Q: A tryptophan on a strand marks this site on the ribosome silencing factor from Succinivibrio. What surrounds it, and how does the antibody Fv meet it?

The target: MQTENHNTENLLERCLSILSDSKAHDIVNIDVSKASSLCDNAVICTGTSNRHVSAIAKRLEDKLYEYGYKHITLSGEQTGEWVIADLGEVMVHIMQDEVRRRYELDDLFNCMALGEA

The starting heavy and light chains: VH: QVQLPESGPRLVKPSETLSLTCSVSGESISSPKYLWTWIRQHPGKGLEWIGNIFASGNTYYSPSLKTRLTISIDTSKNQFYLRLNSATAADTAVYYCARDYIGLDRKFTYIREMDVWGQGTTVTVSS VL: DIVMTQSPLSLPVTPGEPASISCRSSQSLLLIGGQNRLDWYLQKPGQSPQLLIYLASNRFSGVPDRFSGSGSGTYFTLKISRVEAEDVGVYYCMQNYREPETFGQGTKVEIK

The predicted pose of the binder on its target:
């Protein structure tokens, strides 16, 4: 079902562009719409420090606000180890490398995209 | 239903390698929803985490055992393994394998919980 | 390493009465989304450990509602509202916030 966020592809394209401009590393986009009724895409990326992770998250929030996306929720921004940006149909995980490797979220989301084993 | 029988020699001589196998049944060891863990319990004592392995082969080891420890996985046999070199009497314990379930909900609550345990196998290190 | 400290280490109980076990961590276990990475396990005599509580306060499937967990950060409590004979065993808290994962020393609950 389409929401008032414009379509997911516009939000996703803007999200990926902002992350790239913010120098996020290893940006991965995974379509999880088959396994989730609330989220179409999971985006995972890496920041080089807790400050960089928090800065990526803040820039994402600010730029999307300028595009008219008003209901963005950030979690974890104070520590900068792992920040989740809930954009509605797109969920963004911004993590330091050690944390990303510890939880192996890439594999979990890829499993969801394939219909969960 | 998932079961995790442990197997391997029950008696190991000092300085030899302690080797155990966990055979996973009822579920694929390759699933990214699971992390595979070894835990031991010394006689009359509490639980000690040994280490774990993802299906990818990525491992994490207890620092106290790291120099002697190898955990490995064979997805074709649906098994994962513990090797502990240079065994001593201090390695006498009940050894458990366990499955860590990994989940992520809409609120991004990361769930990681050892929801299935093997029955345990006693390994005695003695001459 | 994160040190987990349980109290008491031995807890004799009378059936029908409440019991409380505490667990303190040397570092905060609070992770993203307000999650406390603290689990509780019970090892009944002669059995493998079994999960009771995950993320400090969530009962695992099949666990009776007389078990409850609470706490945040560095201090956590497991409560049994009315102890039954089947609740005897050793209770462990465990953190999975950071490797190495570590357990408390265990609290042995037994009938007086």

A: All structures and effects here are computed, and none has been confirmed by experiment. Numbering runs sequentially along each chain, and residues without a chain label are the target's.

Trp82 and Ile84 offer a hydrophobic strand surface, met by light-chain CDR1 and heavy-chain CDR3. The latter also reaches the helical Tyr103 and Leu105. Heavy-chain CDR2 hydrogen-bonds to Glu104, and light-chain CDR3 faces Arg102.

Q: Which direction does binding move with heavy-chain tyrosine 110 to arginine?

A: Downward, in the prediction. The tyrosine rests against Trp82, Tyr103 and Leu105, whereas the arginine cannot be placed reliably. A charge probably suits this hydrophobic patch poorly. The starting design remains the current lead.

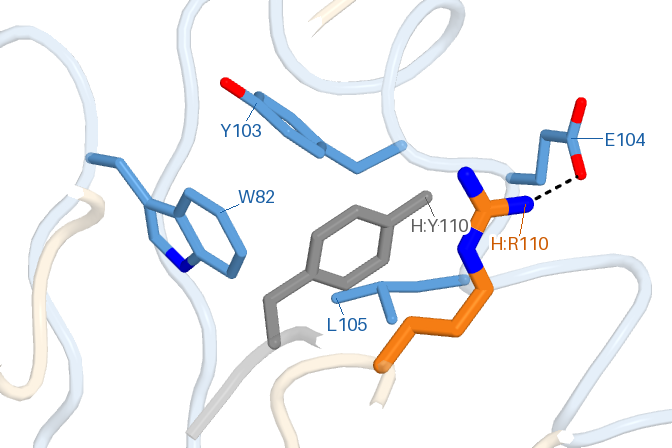
Heavy-chain tyrosine 110 to arginine near Trp82, Tyr103 and Leu105, with the old side chain gray, the new one orange and target residues blue. Throughout, dashed lines are the polar contacts of just the one model drawn; a bond that most other predictions lack is treated as absent in the text.

Q: Classify light-chain isoleucine 32 to valine as affinity-enhancing, affinity-reducing or neutral.

A: Strongly affinity-enhancing, as modelled. Valine keeps the same neighbors, Ser75, Gly76, Trp82 and Ile84, with one carbon fewer. Heavy-chain Ile102 and Leu104 now reach Leu108, although heavy-chain Arg106 loses its salt bridge to Asp86. The smaller side chain may let the Fv settle more comfortably. This candidate becomes the current lead.

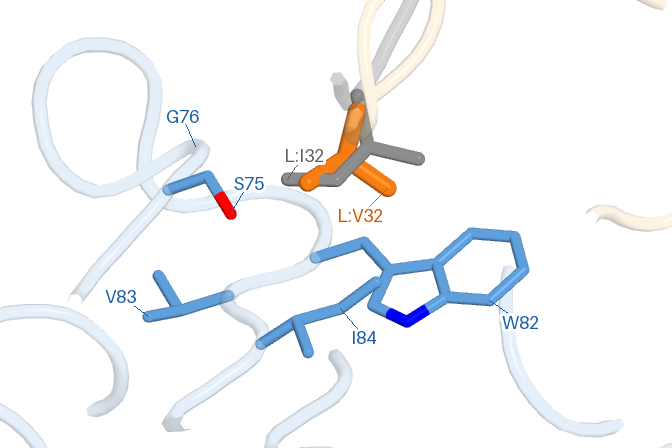
Light-chain isoleucine 32 to valine beside Ser75, Gly76, Trp82 and Ile84.

Q: So if I introduce light-chain arginine 98 to glutamine, does binding go down?

A: Yes, it is predicted to drop. In the current lead the arginine only grazes Glu81 and Arg102, and glutamine grazes just the latter. Heavy-chain Phe108 also loses Met112. Attraction to Glu81 may matter, but such faint contacts explain little. The arginine stays.

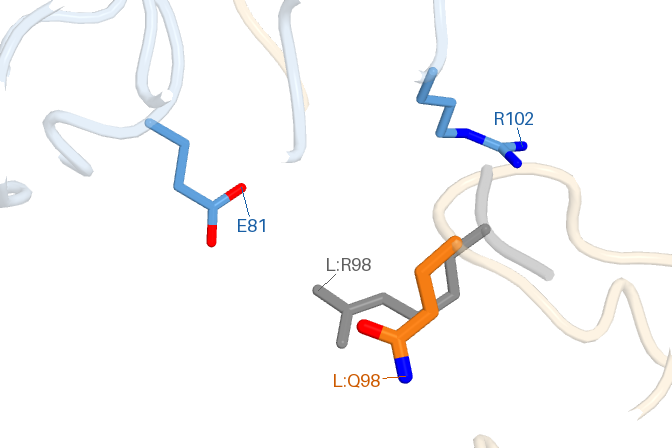
Light-chain arginine 98 to glutamine near Glu81 and Arg102.

Q: Quick sanity check on heavy-chain lysine 33 to histidine, glycine 103 to leucine and tyrosine 110 to proline: gain, loss or wash?

A: A predicted gain. Heavy-chain position 33 trades Ala117 for Leu108, while position 103 has no lasting contact either way. The tyrosine has been lying against Tyr103 and Leu108; proline fits against Trp82, Tyr103 and Leu105, plausibly a good setting for a compact nonpolar ring. This candidate cannot divide the credit, and all three replacements enter the current lead.

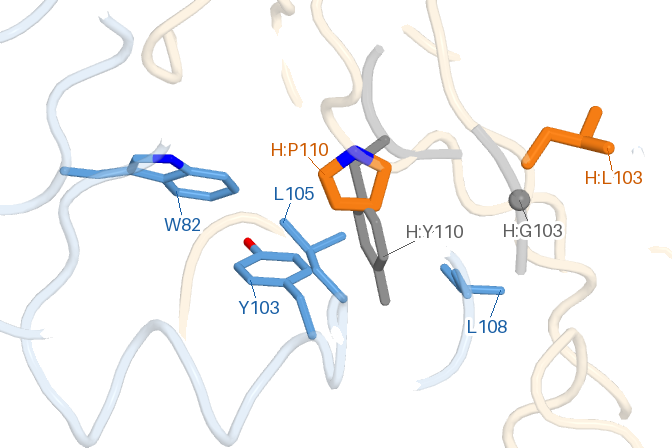
Heavy-chain tyrosine 110 to proline and glycine 103 to leucine, with Trp82, Tyr103, Leu105 and Leu108.

Q: If the binder carried heavy-chain phenylalanine 54 to serine, would its binding get stronger?

A: No, it is expected to stay about the same. The ring leans on Glu104, and serine hydrogen-bonds to that residue instead, apparently an even exchange. The current lead keeps phenylalanine.

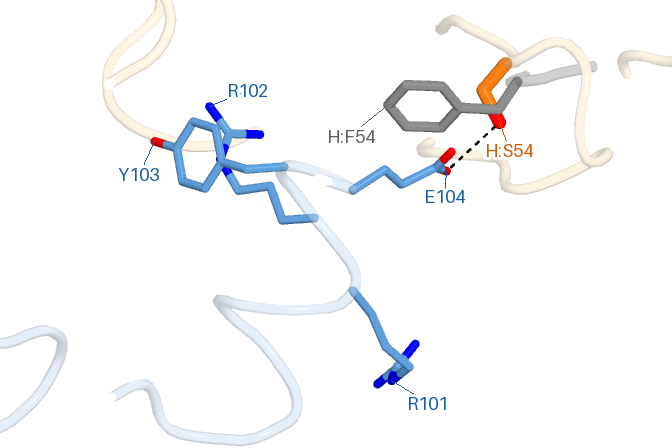
Heavy-chain phenylalanine 54 to serine beside Arg101, Arg102, Tyr103 and Glu104.

Q: Suppose light-chain asparagine 96 to valine and tyrosine 97 to glutamine are introduced. What happens?

A: Predicted binding weakens. The asparagine's backbone hydrogen-bonds to Arg102, but valine holds no consistent contact. Light-chain position 97 is marginal with either residue. Branched valine may shift the backbone, though the replacements cannot be judged separately. Neither is kept.

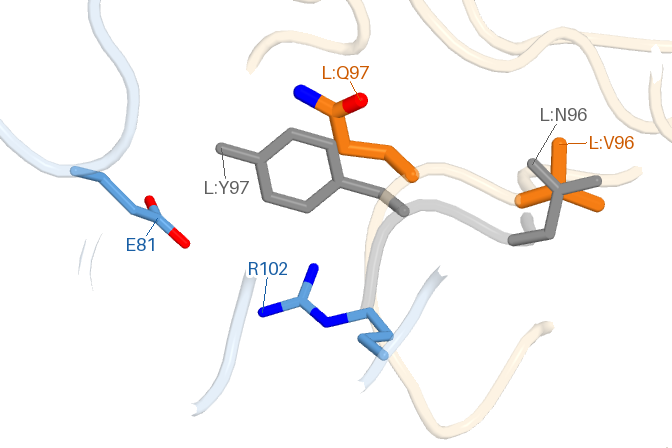
Light-chain asparagine 96 to valine and tyrosine 97 to glutamine near Glu81 and Arg102.

Q: Which way does binding move with heavy-chain histidine 33 to valine, heavy-chain asparagine 58 to tyrosine and light-chain arginine 98 to asparagine?

A: Downward, by prediction. Heavy-chain Asn58 hydrogen-bonds to Glu104 and the Arg101 backbone, while tyrosine merely lies against them. Valine loosens the histidine's contact with Leu108. Light-chain Asn98 adds a hydrogen bond to Arg102, seemingly too little to compensate. The current lead stands.

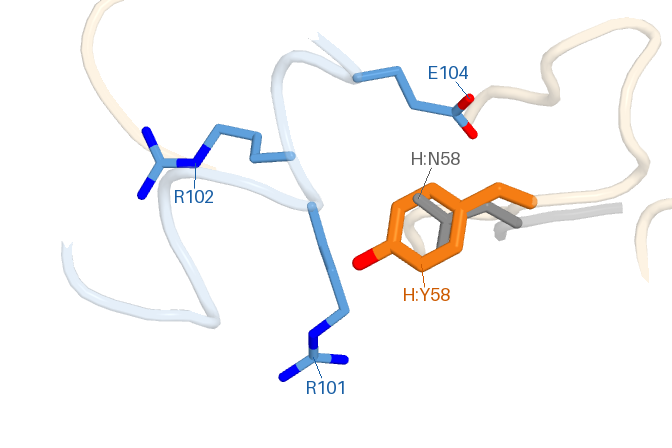
Heavy-chain asparagine 58 to tyrosine beside Arg101, Arg102 and Glu104.

Q: Classify heavy-chain proline 110 back to tyrosine: enhancing, reducing or neutral?

A: Affinity-reducing, as computed. Tyrosine keeps Tyr103 and reaches Leu108 but gives up Trp82 and Leu105, and heavy-chain Ser56 loses its bond to Glu104. This single replacement shows that proline itself helps in this background, perhaps by fitting the patch and stiffening the loop. Proline stays.

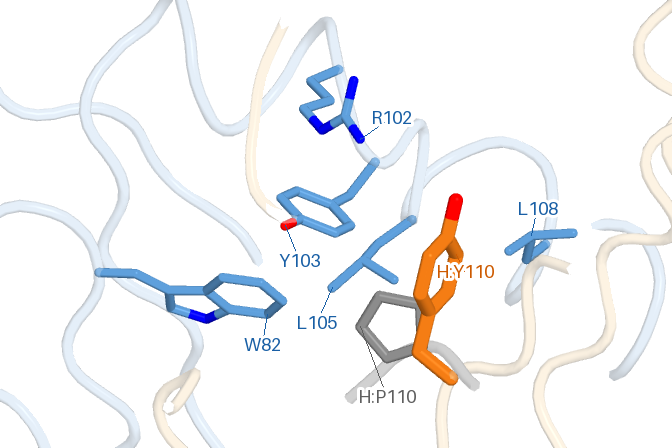
Heavy-chain proline 110 to tyrosine among Trp82, Tyr103, Leu105 and Leu108.

Q: So if I introduce light-chain glycine 33 to aspartate, does binding go down?

A: No, the prediction holds steady. Glycine just brushes Ile84, and aspartate finds no regular partner, so little seems to be at stake. The current lead retains glycine.

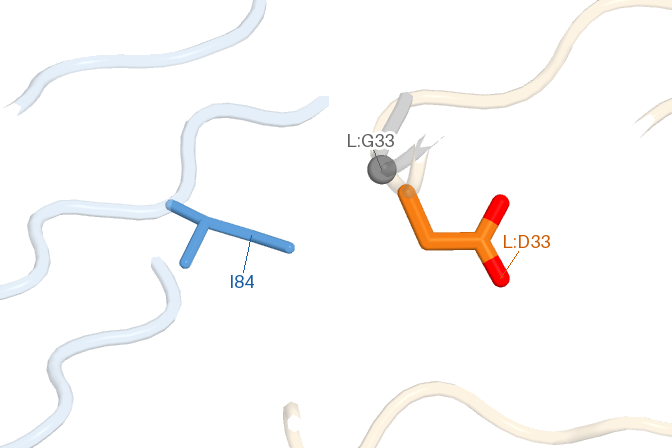
Light-chain glycine 33 to aspartate near Ile84.

Q: Heavy-chain proline 32 to arginine, heavy-chain arginine 112 to tyrosine and light-chain valine 32 to proline: gain, loss or wash?

A: A large predicted loss. Heavy-chain position 32 leaves Asp107 and Cys111 for Glu116. The tyrosine removes a positive charge near Arg102 but makes no stable contact. Light-chain Pro32 keeps Trp82 and Ile84 while losing Ser75. Heavy-chain CDR2 also drops hydrogen bonds to Glu104 and Arg101. The damage may be shared, and all three are discarded.

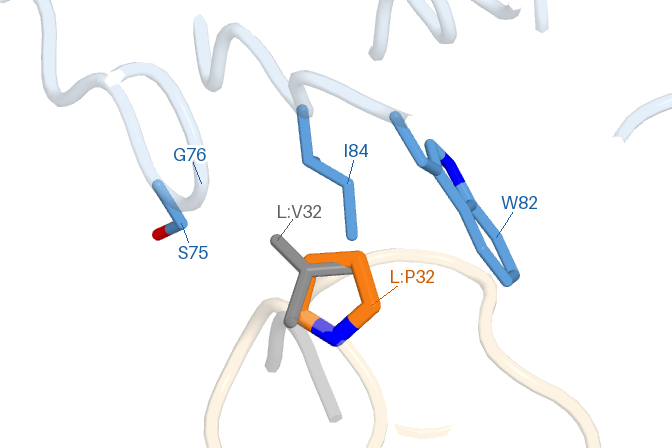
Light-chain valine 32 to proline beside Ser75, Gly76, Trp82 and Ile84.

Q: If the binder carried light-chain asparagine 96 to aspartate and glutamate 99 to serine, would binding get stronger?

A: Yes, it is predicted to strengthen. Aspartate preserves the backbone hydrogen bond to Arg102, serine gives up the glutamate's salt bridge to it, and heavy-chain His33 gains a hydrogen bond to Glu116. Relocating the negative charge may suit Arg102, but the contacts do not settle why the pair helps. Both join the current lead.

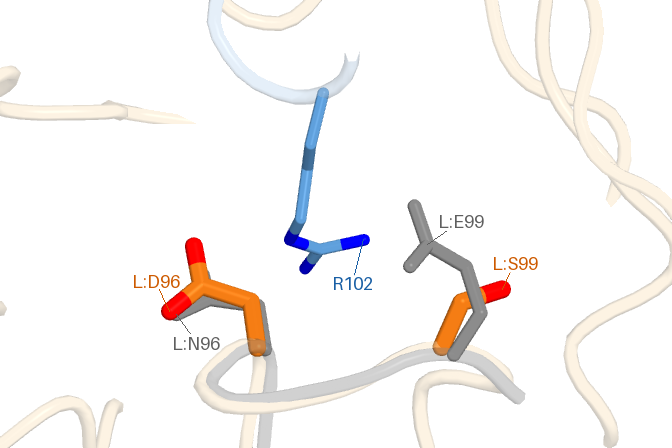
Light-chain asparagine 96 to aspartate and glutamate 99 to serine around Arg102.

Q: Suppose we take heavy-chain phenylalanine 54 to leucine, heavy-chain asparagine 58 to aspartate and light-chain glycine 33 to leucine. What happens?

A: Modelled binding weakens sharply. Heavy-chain Leu54 still touches Glu104, and light-chain Leu33 settles against Ile84. However, the aspartate loses both of the asparagine's hydrogen bonds, and heavy-chain Ser56 lets go of Glu104. Replacing a donor amide with an acid beside a glutamate is a likely cause, though not an isolated one. The current lead is unchanged.

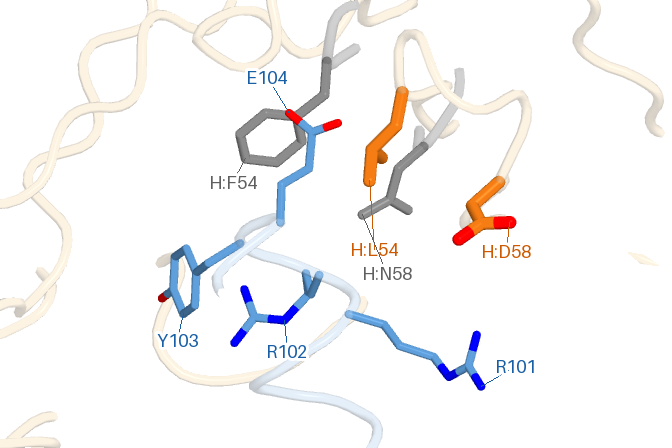
Heavy-chain phenylalanine 54 to leucine and asparagine 58 to aspartate near Arg101 and Glu104.

Q: Where does binding go with heavy-chain serine 56 to histidine, light-chain valine 32 to tyrosine and light-chain tyrosine 97 to glutamine?

A: Steeply downward, in the prediction. Histidine exchanges the serine's hydrogen bond to Glu104 for one to Asp107. Light-chain Tyr32 loses Ile84, perhaps being too bulky where even isoleucine trails valine. The glutamine gains a backbone bond to Arg102, but heavy-chain His33 loses Leu108 and Glu116. None is carried forward.

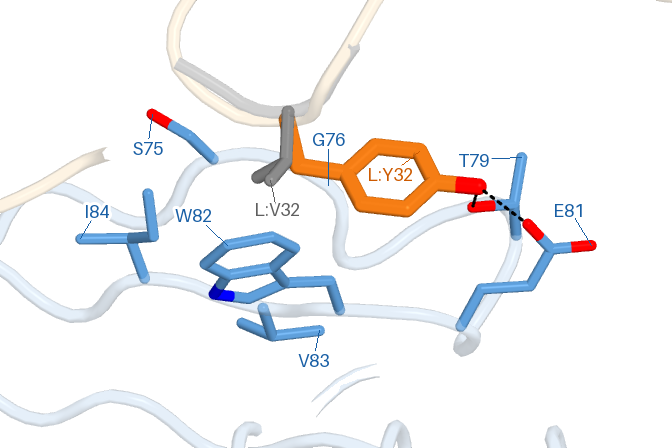
Light-chain valine 32 to tyrosine beside Ser75, Trp82 and Ile84.

Q: How would you classify light-chain glycine 33 to asparagine?

A: As strongly affinity-reducing, by computation. Glycine skims Ser75 and Ile84, while asparagine has no persistent contact. Farther away, heavy-chain His33 loses Leu108 and Glu116. Aspartate is neutral in an earlier lead, so a simple need for glycine does not fit, and local contacts leave the drop unexplained. Glycine stays.

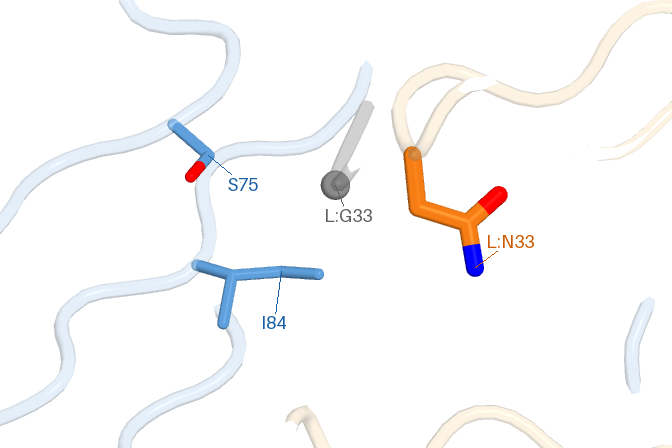
Light-chain glycine 33 to asparagine near Ser75 and Ile84.

Q: So if I introduce heavy-chain asparagine 58 to arginine and proline 110 to alanine, does binding go down?

A: Yes, the predicted drop is large. Arginine forms a salt bridge with Glu104, but loses the bond to the Arg101 backbone and brings positive charge close to that residue. Alanine retains Tyr103 without Trp82 or Leu105, suggesting it underfills the patch. Either could be responsible, and the current lead stands.

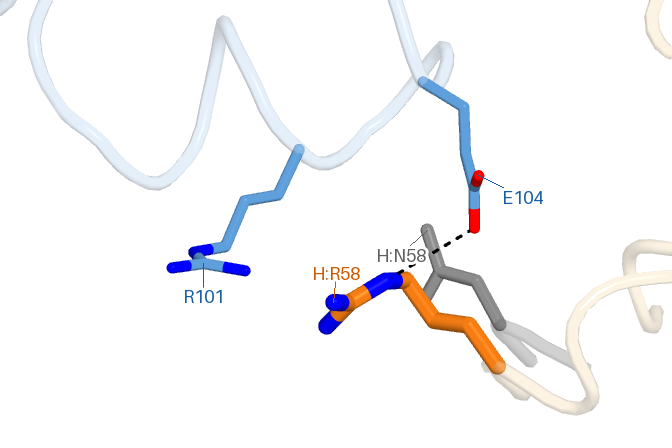
Heavy-chain asparagine 58 to arginine beside Arg101 and Glu104.

Q: Heavy-chain phenylalanine 54 to histidine with light-chain arginine 37 to methionine: gain, loss or wash?

A: A heavy loss, as modelled. Histidine keeps Glu104 and adds Asp107, and methionine, like the arginine, hardly reaches Tyr103. Elsewhere, heavy-chain Thr109 loses Trp82 and heavy-chain His33 loses Glu116. The replaced residues' own contacts do not account for the decline, and neither replacement is kept.

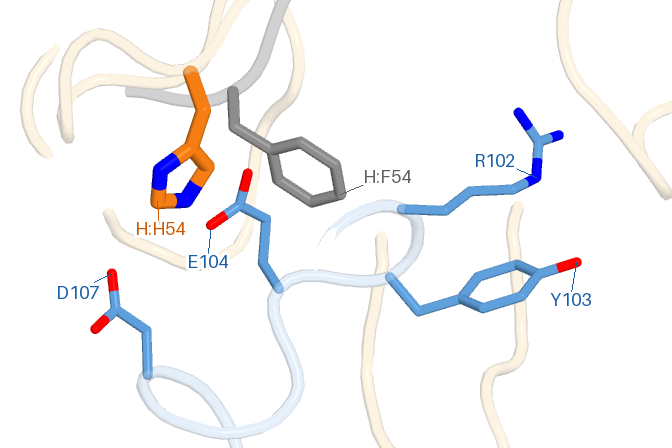
Heavy-chain phenylalanine 54 to histidine near Tyr103, Glu104 and Asp107.

Q: Which design comes out best?

A: The one with heavy-chain His33, Leu103 and Pro110 and light-chain Val32, Asp96 and Ser99. It is predicted to bind far better than the start, with a confidently modelled interface.

Its sequences: VH: QVQLPESGPRLVKPSETLSLTCSVSGESISSPHYLWTWIRQHPGKGLEWIGNIFASGNTYYSPSLKTRLTISIDTSKNQFYLRLNSATAADTAVYYCARDYILLDRKFTPIREMDVWGQGTTVTVSS VL: DIVMTQSPLSLPVTPGEPASISCRSSQSLLLVGGQNRLDWYLQKPGQSPQLLIYLASNRFSGVPDRFSGSGSGTYFTLKISRVEAEDVGVYYCMQDYRSPETFGQGTKVEIK

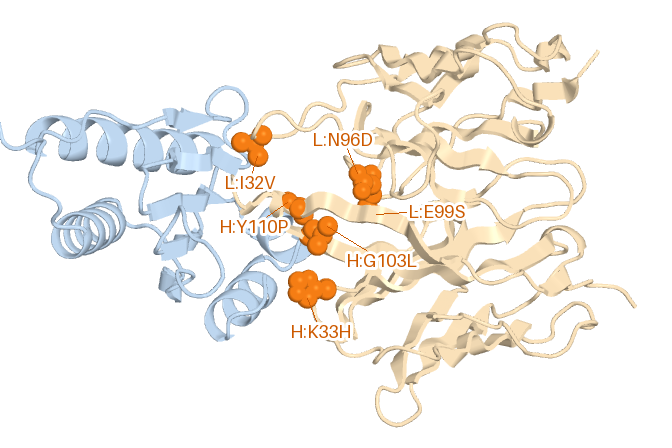
The final complex, with the target pale blue, the binder pale orange and side chains that differ from the start as orange spheres.

Q: What does this target want from a binder?

A: The predictions favor compact nonpolar side chains around Trp82: valine at light-chain 32 and proline at heavy-chain 110, each supported by a single replacement. Heavy-chain Leu104 and Phe108 extend the hydrophobic contact around Phe109, although neither is varied.

At Glu104, they favor small neutral hydrogen-bond donors, heavy-chain Ser56 and Asn58, while heavy-chain 54 accepts phenylalanine or serine. Heavy-chain His33 spans Leu108 and Glu116, and light-chain Asp96 and Glu101 engage Arg102.

They disfavor arginine or tyrosine at heavy-chain 110, glutamine at light-chain 98 and asparagine at light-chain 33. Bulk or charge at heavy-chain 58 and tyrosine at light-chain 32 also look unfavorable, though that evidence comes only from combined replacements.